The target is a SnoaL-like domain protein from an unclassified Amycolatopsis.

Target sequence: METVAEQFNARINAHDLTGLGRLMSDDHRFVDTGGNVVAGKRACLAAWSEFFVAFPEYRNVVDSVTTEGSRISITGHSICPGHPALEGPARWTAVISADELVAEWHVQQG

Starting nanobody binder, numbered sequentially rather than by an antibody scheme: QVQLVETGGGLVQPGGSLRLSCTASGFTGKFLYMTWYRQAPGKQRELVAVILIENDDTNYTDSVRGRFTISRDNTKNMVYLQMNSLKPEDTAVYYCNVYWTESWGQGTQVTVSS

Predicted structure:
């Protein structure tokens, strides 16, 4: 059975906004590699929608998954042909709410 | 308060060129990218071009690829859209933006007409 963090990543790779929204808490936050925060489910879905249109070949490749309490960390790398600034080793950390939704999705370069 | 000011629109004949400018102010921190959008009457706002701040890498919607060029001046927080080979279907109000803000400027009207 996939963790909810793995399900969230699978929705990113599928560019599935409806699926992402179902996995987000209402107060969901996205934290990018520079530490910038997009706060709120609506704003995060708008940001993903724009990103998917801008970079339709972007995907995350999972290498390993580690769970510690309410935090699930995924190590892997990103691929986006023709856009090397978006590629490379990465770590995604999901903070899971009591309702088993993703409250925070944090991206760090690995 | 994020503020976005678009300029450079106007009336131009098919095949002509325009250069749009956008000044972004009132924010702190780095953005992942900046964008140009357009909105024709009765249609949804659509993404036209994006520029990644880290290395100025760009992408475009298919309808403008090869005709439009997004660029920026990082010393002035400005982004530009060079529009060549304009067609009547490019007629729209053009907006710039940054990916995490939902603030929008007034836009600048581009009209391509004989």
């Amino acid at each position: 059975m996939e963790t909810v963090a793995e399900q969230f990543n699978a929705r990113i790779n599928a560019h599935d906004l409806t699926g992402l929204g179902r996995l987000m808490s209402d107060d969901h936050r996205f934290v990018d590699t520079g530490g910038n925060v997009v706060a709120g489910k609506r704003a995060c879905l708008a940001a993903w929608s724009e990103f998917f249109v801008a970079f339709p070949e972007y995907r995350n490749v999972v290498d390993s998954v580690t769970t510690e309490g309410s935090r699930i960390s995924i190590t892997g790398h990103s691929i986006c042909p023709g856009h090397p600034a978006l590629e490379g080793p990465a770590r995604w950390t999901a903070v899971i709410s009591a309702d088993e939704l993703v409250a925070e999705w944090h991206v760090q370069q690995g | 308060q994020v503020q976005l000011v678009e300029t450079g629109g106007g009336l131009v004949q098919p095949g002509g060129s325009l250069r749009l400018s956008c000044t972004a102010s009132g924010f702190t921190g780095k953005f992942l990218y900046m964008t140009w959008y357009r909105q024709a009457p009765g249609k949804q706002r659509e993404l036209v071009a994006v520029i990644l701040i880290e290395n100025d890498d760009t992408n475009y919607t298919d309808s403008v690829r090869g005709r439009f060029t997004i660029s920026r001046d990082n010393t002035k927080n400005m982004v530009y859209l060079q529009m060549n080979s304009l067609k009547p279907e490019d007629t729209a109000v053009y907006y710039c933006n940054v990916y995490w803000t939902e603030s929008w400027g007034q836009g600048t009207q581009v009209t391509v007409s004989s």

Nothing here is measured in an assay; all structures and effects on binding are model predictions.

## Step 1: F31Y and N59V

What the F31Y and N59V variant does to predicted binding, relative to the start, is improve it. In binder CDR2, Asn59 hydrogen-bonds to the target's Ala54 backbone and rests on His83, whereas Val59 lies against target Phe55. In CDR1, Tyr31 grazes target Asn36, where Phe31 had no steady partner. Binder Leu32 gains target Leu86 and binder Trp100 gains target Phe30 and Trp48, while binder Leu47 and Val50 lose some packing. The new nonpolar contacts may outweigh the losses, though neither change is isolated. The variant becomes the current lead.

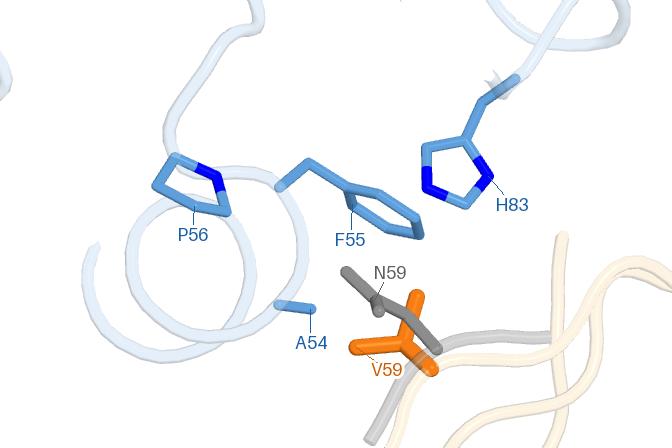
N59V beside target Ala54, Phe55, Pro56 and His83, with the old side chain gray, the new one orange and target residues blue. Each close-up shows one of several predicted models, with close polar atoms joined by dashes; the discussion ignores those that don't recur across predictions.

## Step 2: G29D, V59T and Y99F

G29D, V59T and Y99F together seem to diminish modelled affinity greatly. Lacking the tyrosine hydroxyl, CDR3 Phe99 loses the hydrogen bond to target Asp32 and only brushes Ala47 and Glu50. Binder Asp29 gives up a faint contact with target Asn36, while Thr59 keeps target Phe55 and adds Ala54. Removing a donor to Asp32 without supplying another may be the main cost. The changes are dropped.

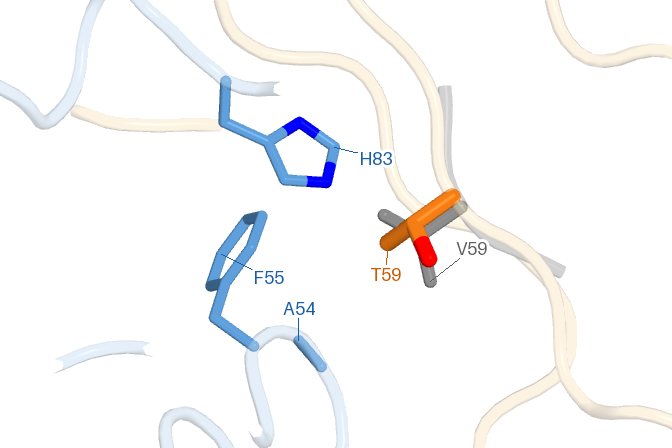
V59T with target Ala54, Phe55 and His83.

## Step 3: Y31L and L52F

Against the current lead, Y31L and L52F are predicted to make a much poorer binder. Binder Leu31 grazes target Asn36 as before, and Phe52 adds target Ala85 to the leucine's contacts with Phe55 and Leu86. However, binder Tyr33 loses its hydrogen bond and packing with target Glu50, and binder Glu54 leaves Ala85. The larger ring may displace its neighbours. The lead stands.

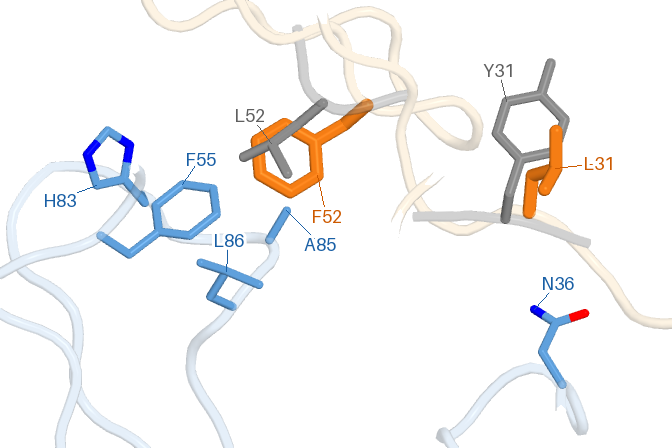
L52F and Y31L with target Asn36, Phe55, Ala85 and Leu86.

## Step 4: Y33H and V59W

When Y33H and V59W enter the binder, predicted affinity falls sharply. In the lead, CDR1 Tyr33 hydrogen-bonds to target Glu50 and nestles against Glu50, Phe51 and Phe55, suiting a patch that is both acidic and aromatic. The variant cannot be placed reliably, so its contacts are unknown. Histidine may be too short for that role, or tryptophan may crowd the site of binder Val59. Neither is kept.

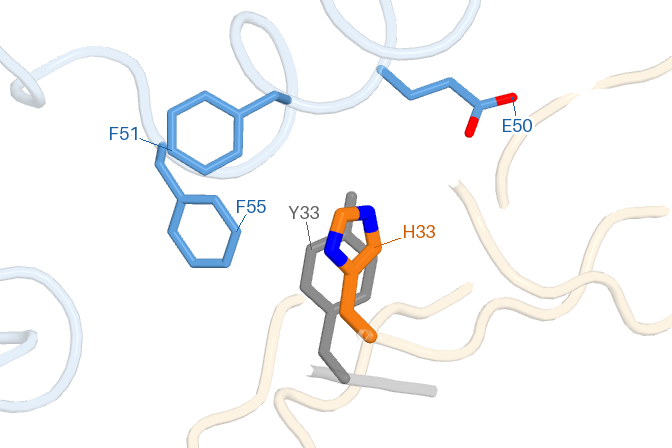
Y33H with target Glu50, Phe51 and Phe55.

## Step 5: Y33N and L52I

Checked in silico, Y33N with L52I looks like a major downgrade, with no dependable binding geometry. Asparagine lacks the ring and reach that let binder Tyr33 engage target Glu50 and the nearby phenylalanines. Isoleucine is as nonpolar as binder Leu52 but branches earlier, which could alter the fit against target Phe55 and Leu86. The pair is discarded.

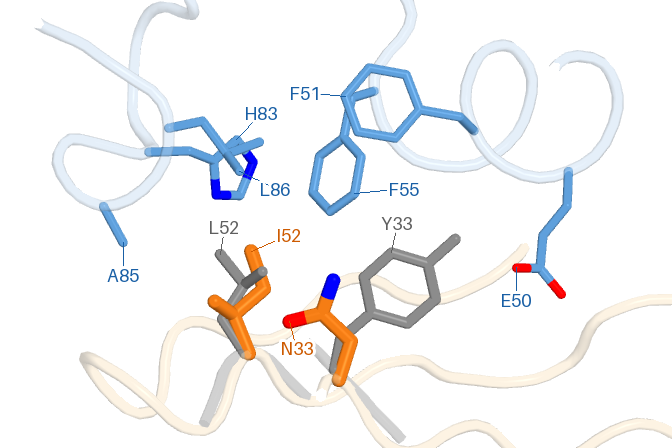
Y33N and L52I, overlaid on the lead's pose, with target Glu50, Phe51, Phe55 and Leu86.

## Step 6: Y33N and V59T

The predicted outcome of Y33N and V59T is a large loss of binding, again without a trustworthy pose. Threonine would bring a hydroxyl to where binder Val59 meets target Phe55. Since Y33N fares badly with two different companions, losing the tyrosine is the likelier shared cause, although it is not tested alone. The lead is unchanged.

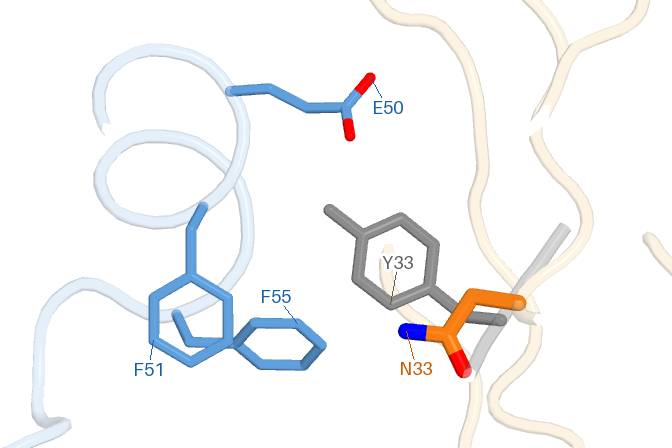
Y33N, overlaid on the lead's pose, with target Glu50, Phe51 and Phe55.

## Step 7: Y33F and Y99R

What Y33F and Y99R do to computed binding is reduce it severely, leaving the binder's placement uncertain. Phenylalanine keeps the ring of binder Tyr33 but cannot hydrogen-bond to target Glu50. Arginine might in principle pair with target Asp32, but it replaces a tyrosine that already bonds and packs there. The result is consistent with a need for the Tyr33 hydroxyl, though Y99R may share the blame. Both are dropped.

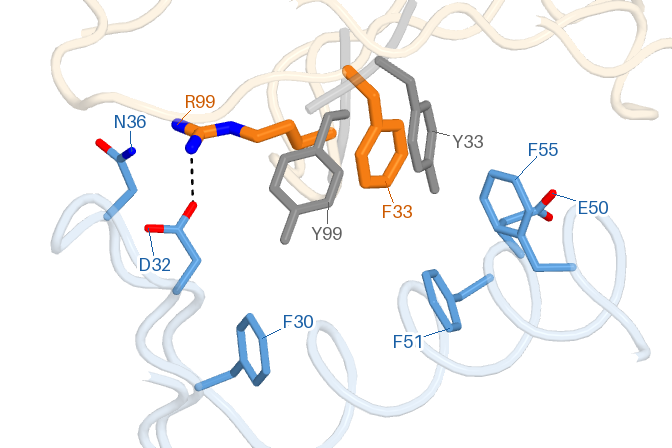
Y33F and Y99R with target Asp32, Glu50, Phe51 and Phe55.

## Step 8: D57F and E102L

D57F and E102L appear to weaken predicted affinity substantially. In the lead, binder Asp57 skims the target's Gly82, His83 and Pro84, and binder Glu102 rests on target Ala43, next to Arg42. No reliable complex emerges to explain the loss, but these sites may suit polar groups better than hydrophobic ones. The lead stays.

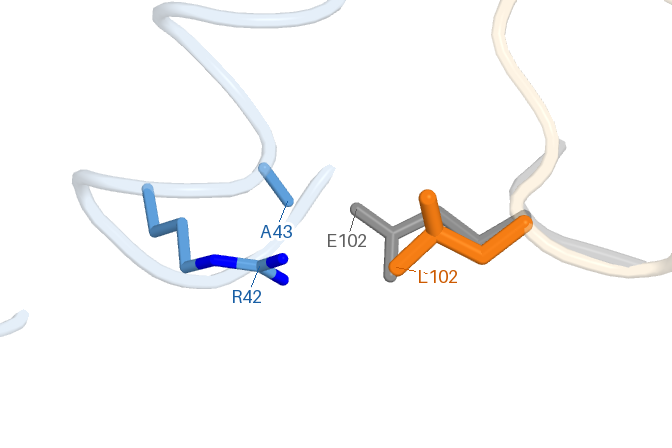
E102L, overlaid on the lead's pose, with target Arg42 and Ala43.

## Step 9: D57Q, W100S and E102V

Against the current lead, D57Q, W100S and E102V are predicted to leave a far weaker binder. CDR3 Trp100 covers target Phe30, Val38, Ala47, Trp48 and Phe51, whereas Ser100 offers only a hydrogen bond to target Glu50. Binder Val102 loses target Ala43, and framework Leu47 loses target Ala54. Binder Gln57 and Tyr99 gain packing on target His83 and Val38, respectively, probably too little to offset uncovering the hydrophobic patch. The variant is set aside.

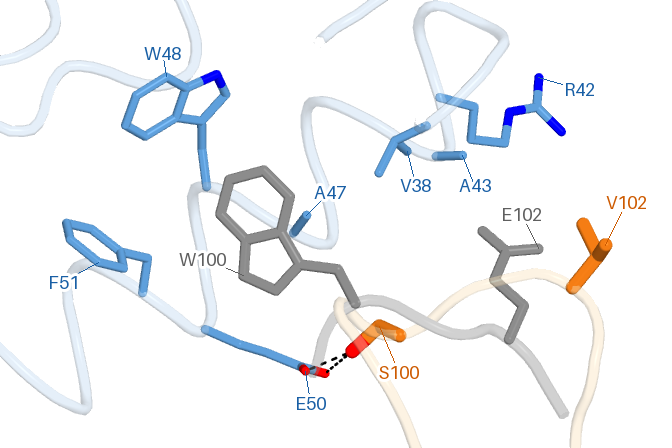
W100S and E102V with target Val38, Ala43, Ala47, Trp48, Glu50 and Phe51.

## Step 10: Y31F and L52R

With Y31F and L52R in the binder, modelled affinity drops steeply. Binder Arg52 finds no steady partner where leucine lay against target Phe55 and Leu86, suggesting that this nonpolar site rejects a long, charged side chain. The binder shifts, and its Phe31 now grazes target Glu50 instead of Asn36. Binder Leu32 leaves target Leu86, and Tyr33 loses both its bond to target Glu50 and its packing on Phe55. Neither change is retained.

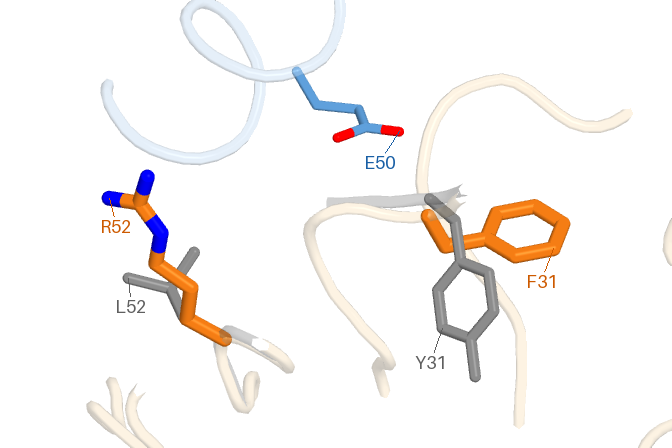
L52R and Y31F with target Glu50, the old binder overlaid on the new pose.

## Step 11: T35Y and V59M

Evaluated computationally, T35Y with V59M looks like a severe downgrade. Binder Thr35 lightly touches target Glu50 in the lead, and Val59 sits against target Phe55. Both replacements are larger and may not fit, but without a credible pose that remains conjecture. The lead holds.

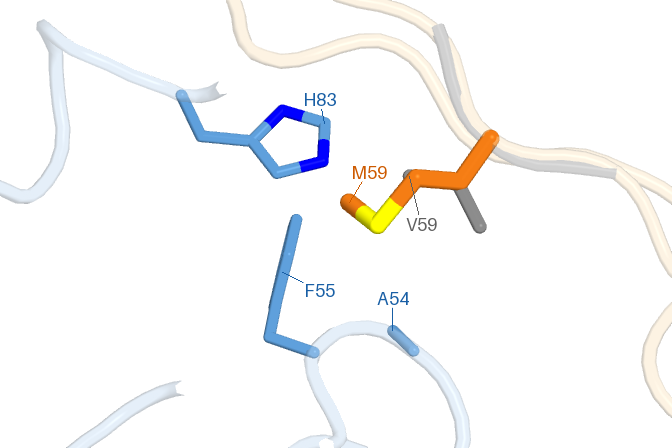
V59M, overlaid on the lead's pose, with target Ala54, Phe55 and His83.

## Step 12: N55D and W100Y

The outcome of N55D and W100Y is a predicted gain in binding. Binder Tyr100 keeps the tryptophan's packing on target Phe30, Val38 and Ala47, gives up Trp48 and Phe51, and adds Asp32. A ring with a polar tip plausibly suits a hydrophobic patch bordered by an acid. Binder Asp55 skims target Pro84 and Ala85 just as asparagine did, so the contacts reveal no role for it, though one cannot be excluded. Both changes pass into the new lead.

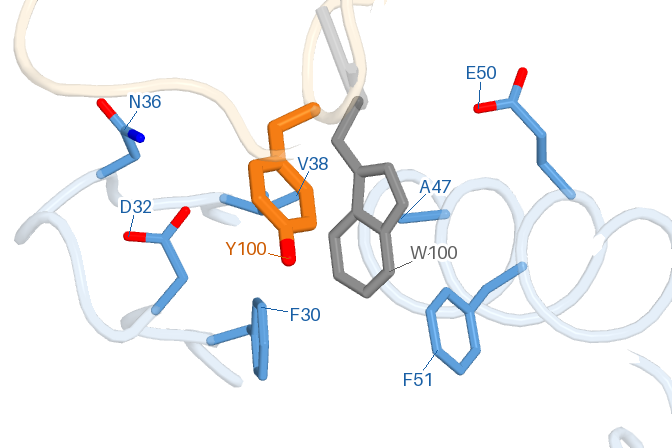
W100Y with target Phe30, Asp32, Val38, Ala47 and Phe51.

## Step 13: L32E, D57H and Y99T

The effect of L32E, D57H and Y99T on expected binding is to reduce it heavily, and no pose is convincing. In the current lead, binder Leu32 lies against target Phe51 and Leu86, Asp57 hydrogen-bonds to target His83, and Tyr99 now rests on target Ala47 and Phe51. Placing a glutamate among the leucine's nonpolar partners is a plausible penalty, but the three effects cannot be separated. None is kept.

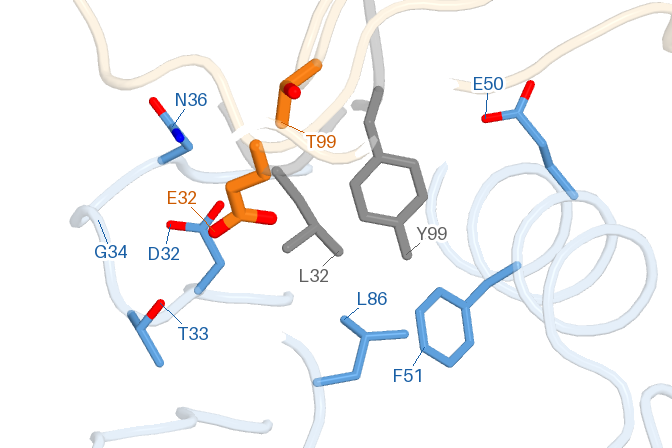
L32E and Y99T, overlaid on the lead's pose, with target Asp32, Glu50, Phe51 and Leu86.

## Step 14: E54D and E102K

E54D and E102K seem to diminish computed affinity greatly. Binder Glu102 forms a salt bridge with target Arg42 and packs against Ala43, whereas Lys102 holds neither, as expected if like charges repel. The shorter binder Asp54 only just reaches target Ala85, on which glutamate rested. The binder also moves, breaking the bond from its Tyr33 to target Glu50. The lead is retained.

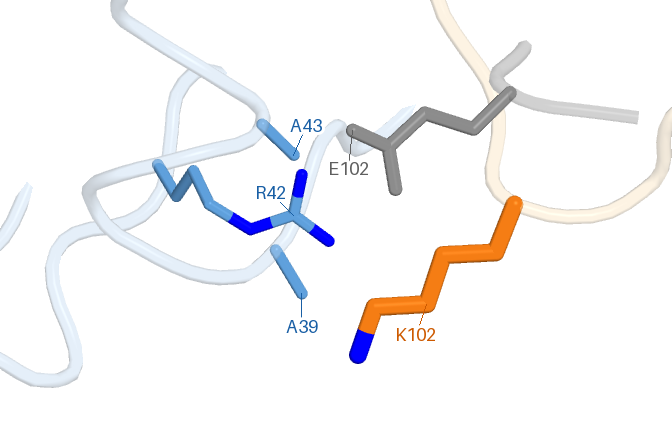
E102K with target Ala39, Arg42 and Ala43.

## Step 15: D57S, V59N and Y99A

Against the current lead, D57S, V59N and Y99A are predicted to give a better binder. Binder Ser57 keeps the hydrogen bond to target His83 and adds packing there. The restored Asn59 trades target Phe55 for its original bond to the Ala54 backbone. Binder Val50 regains target Ala54 and Phe55, and Leu52 gains target His83.

Binder Ala99 surrenders packing on target Ala47 and Phe51 and merely brushes Glu50. A closer CDR2 fit may outweigh that loss, and Tyr99 may be dispensable now that binder Tyr100 attends to target Asp32. All three changes are carried forward.

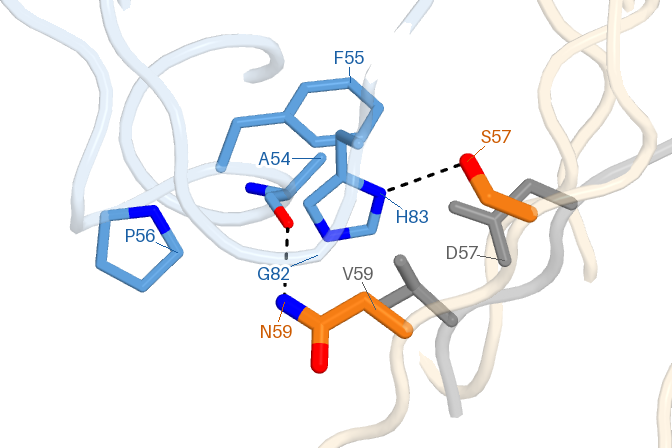
V59N and D57S with target Ala54, Phe55, Gly82 and His83.

## Step 16: Y31I and D55Q

When Y31I and D55Q are introduced, predicted affinity falls. In the current lead, binder Asp55 both packs against target Ala85 and hydrogen-bonds to its backbone; Gln55 keeps only the packing, perhaps because it is too long to align the bond. Binder Ile31 loses a faint contact with target Asn36. Binder Leu32, Tyr33 and Leu52 lose target Leu86, Phe55 and His83, respectively, although binder Asn59 picks up the latter two. The changes are dropped.

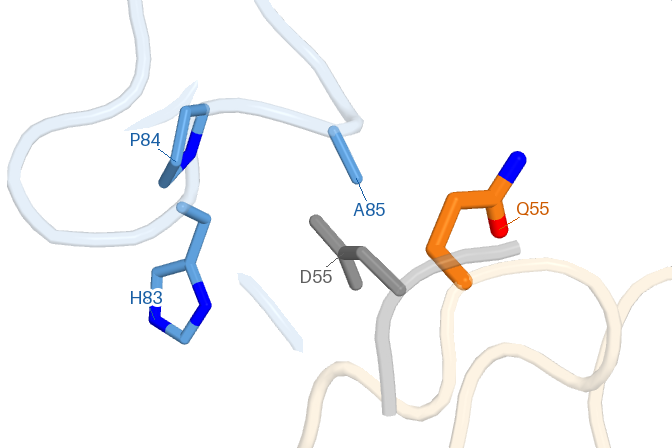
D55Q with target His83, Pro84 and Ala85.

## Step 17: E54V and D55W

The modelled outcome of E54V and D55W is a large loss of binding, with no reliable placement on the target. Both binder acids rest on target Ala85 in the lead. Tryptophan cannot accept a hydrogen bond as the Asp55 side chain can, and its bulk may crowd the loop, while valine may fit differently from glutamate. The lead stands.

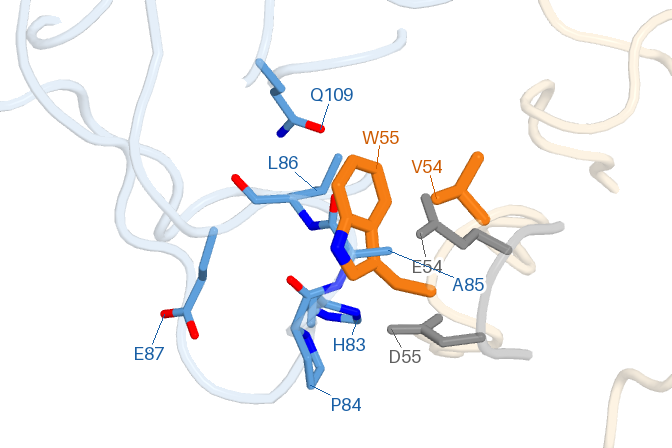
D55W and E54V, overlaid on the lead's pose, with target His83, Pro84, Ala85 and Leu86.

## Final design

The overall best is the lead from step 15, which differs from the start by F31Y, N55D, D57S, Y99A and W100Y. It is predicted to bind far better than the start, through a confidently modelled interface.

Final sequence: QVQLVETGGGLVQPGGSLRLSCTASGFTGKYLYMTWYRQAPGKQRELVAVILIEDDSTNYTDSVRGRFTISRDNTKNMVYLQMNSLKPEDTAVYYCNVAYTESWGQGTQVTVSS

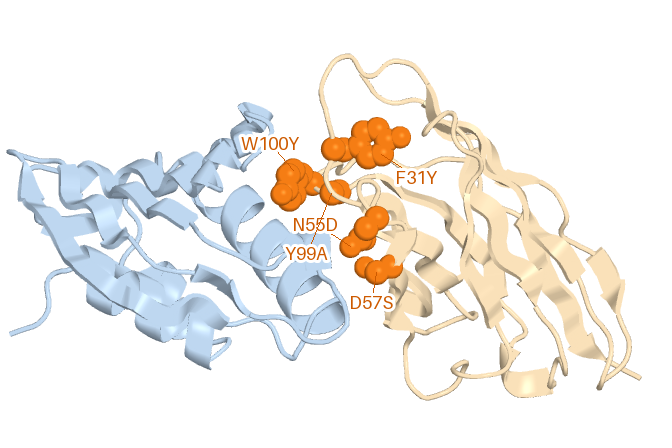
The final complex, with the target pale blue, the binder pale orange and side chains that differ from the start as orange spheres.

## What this target wants

Because changes come in groups, preferences at single positions are inferences. The predictions most consistently favor tyrosine at binder position 33, with its ring on target Phe55 and its hydroxyl joining framework Tyr37 in bonding to target Glu50. Every variant that replaces Tyr33 or breaks its bond is predicted to bind far worse. Around it, the binder's aliphatic Leu32, Leu47, Val50 and Leu52 cover the target's Val53, Ala54, Phe55 and Leu86.

In CDR2, the predictions favor compact polar side chains: Asp55 for the target's Ala85 backbone, Ser57 for its His83 and Asn59 for its Ala54 backbone, although valine also serves at 59 in earlier leads. In CDR3, they favor an aromatic residue at 100, with tyrosine covering target Phe30, Val38 and Ala47 while bonding to Asp32, and glutamate at 102 opposite target Arg42. In that setting, binder position 99 can be small.

The predictions disfavor charges at binder positions 32 and 52, a positive or nonpolar residue at 102, a small residue at 100, and added bulk at 35, 52, 55, 57 or 59.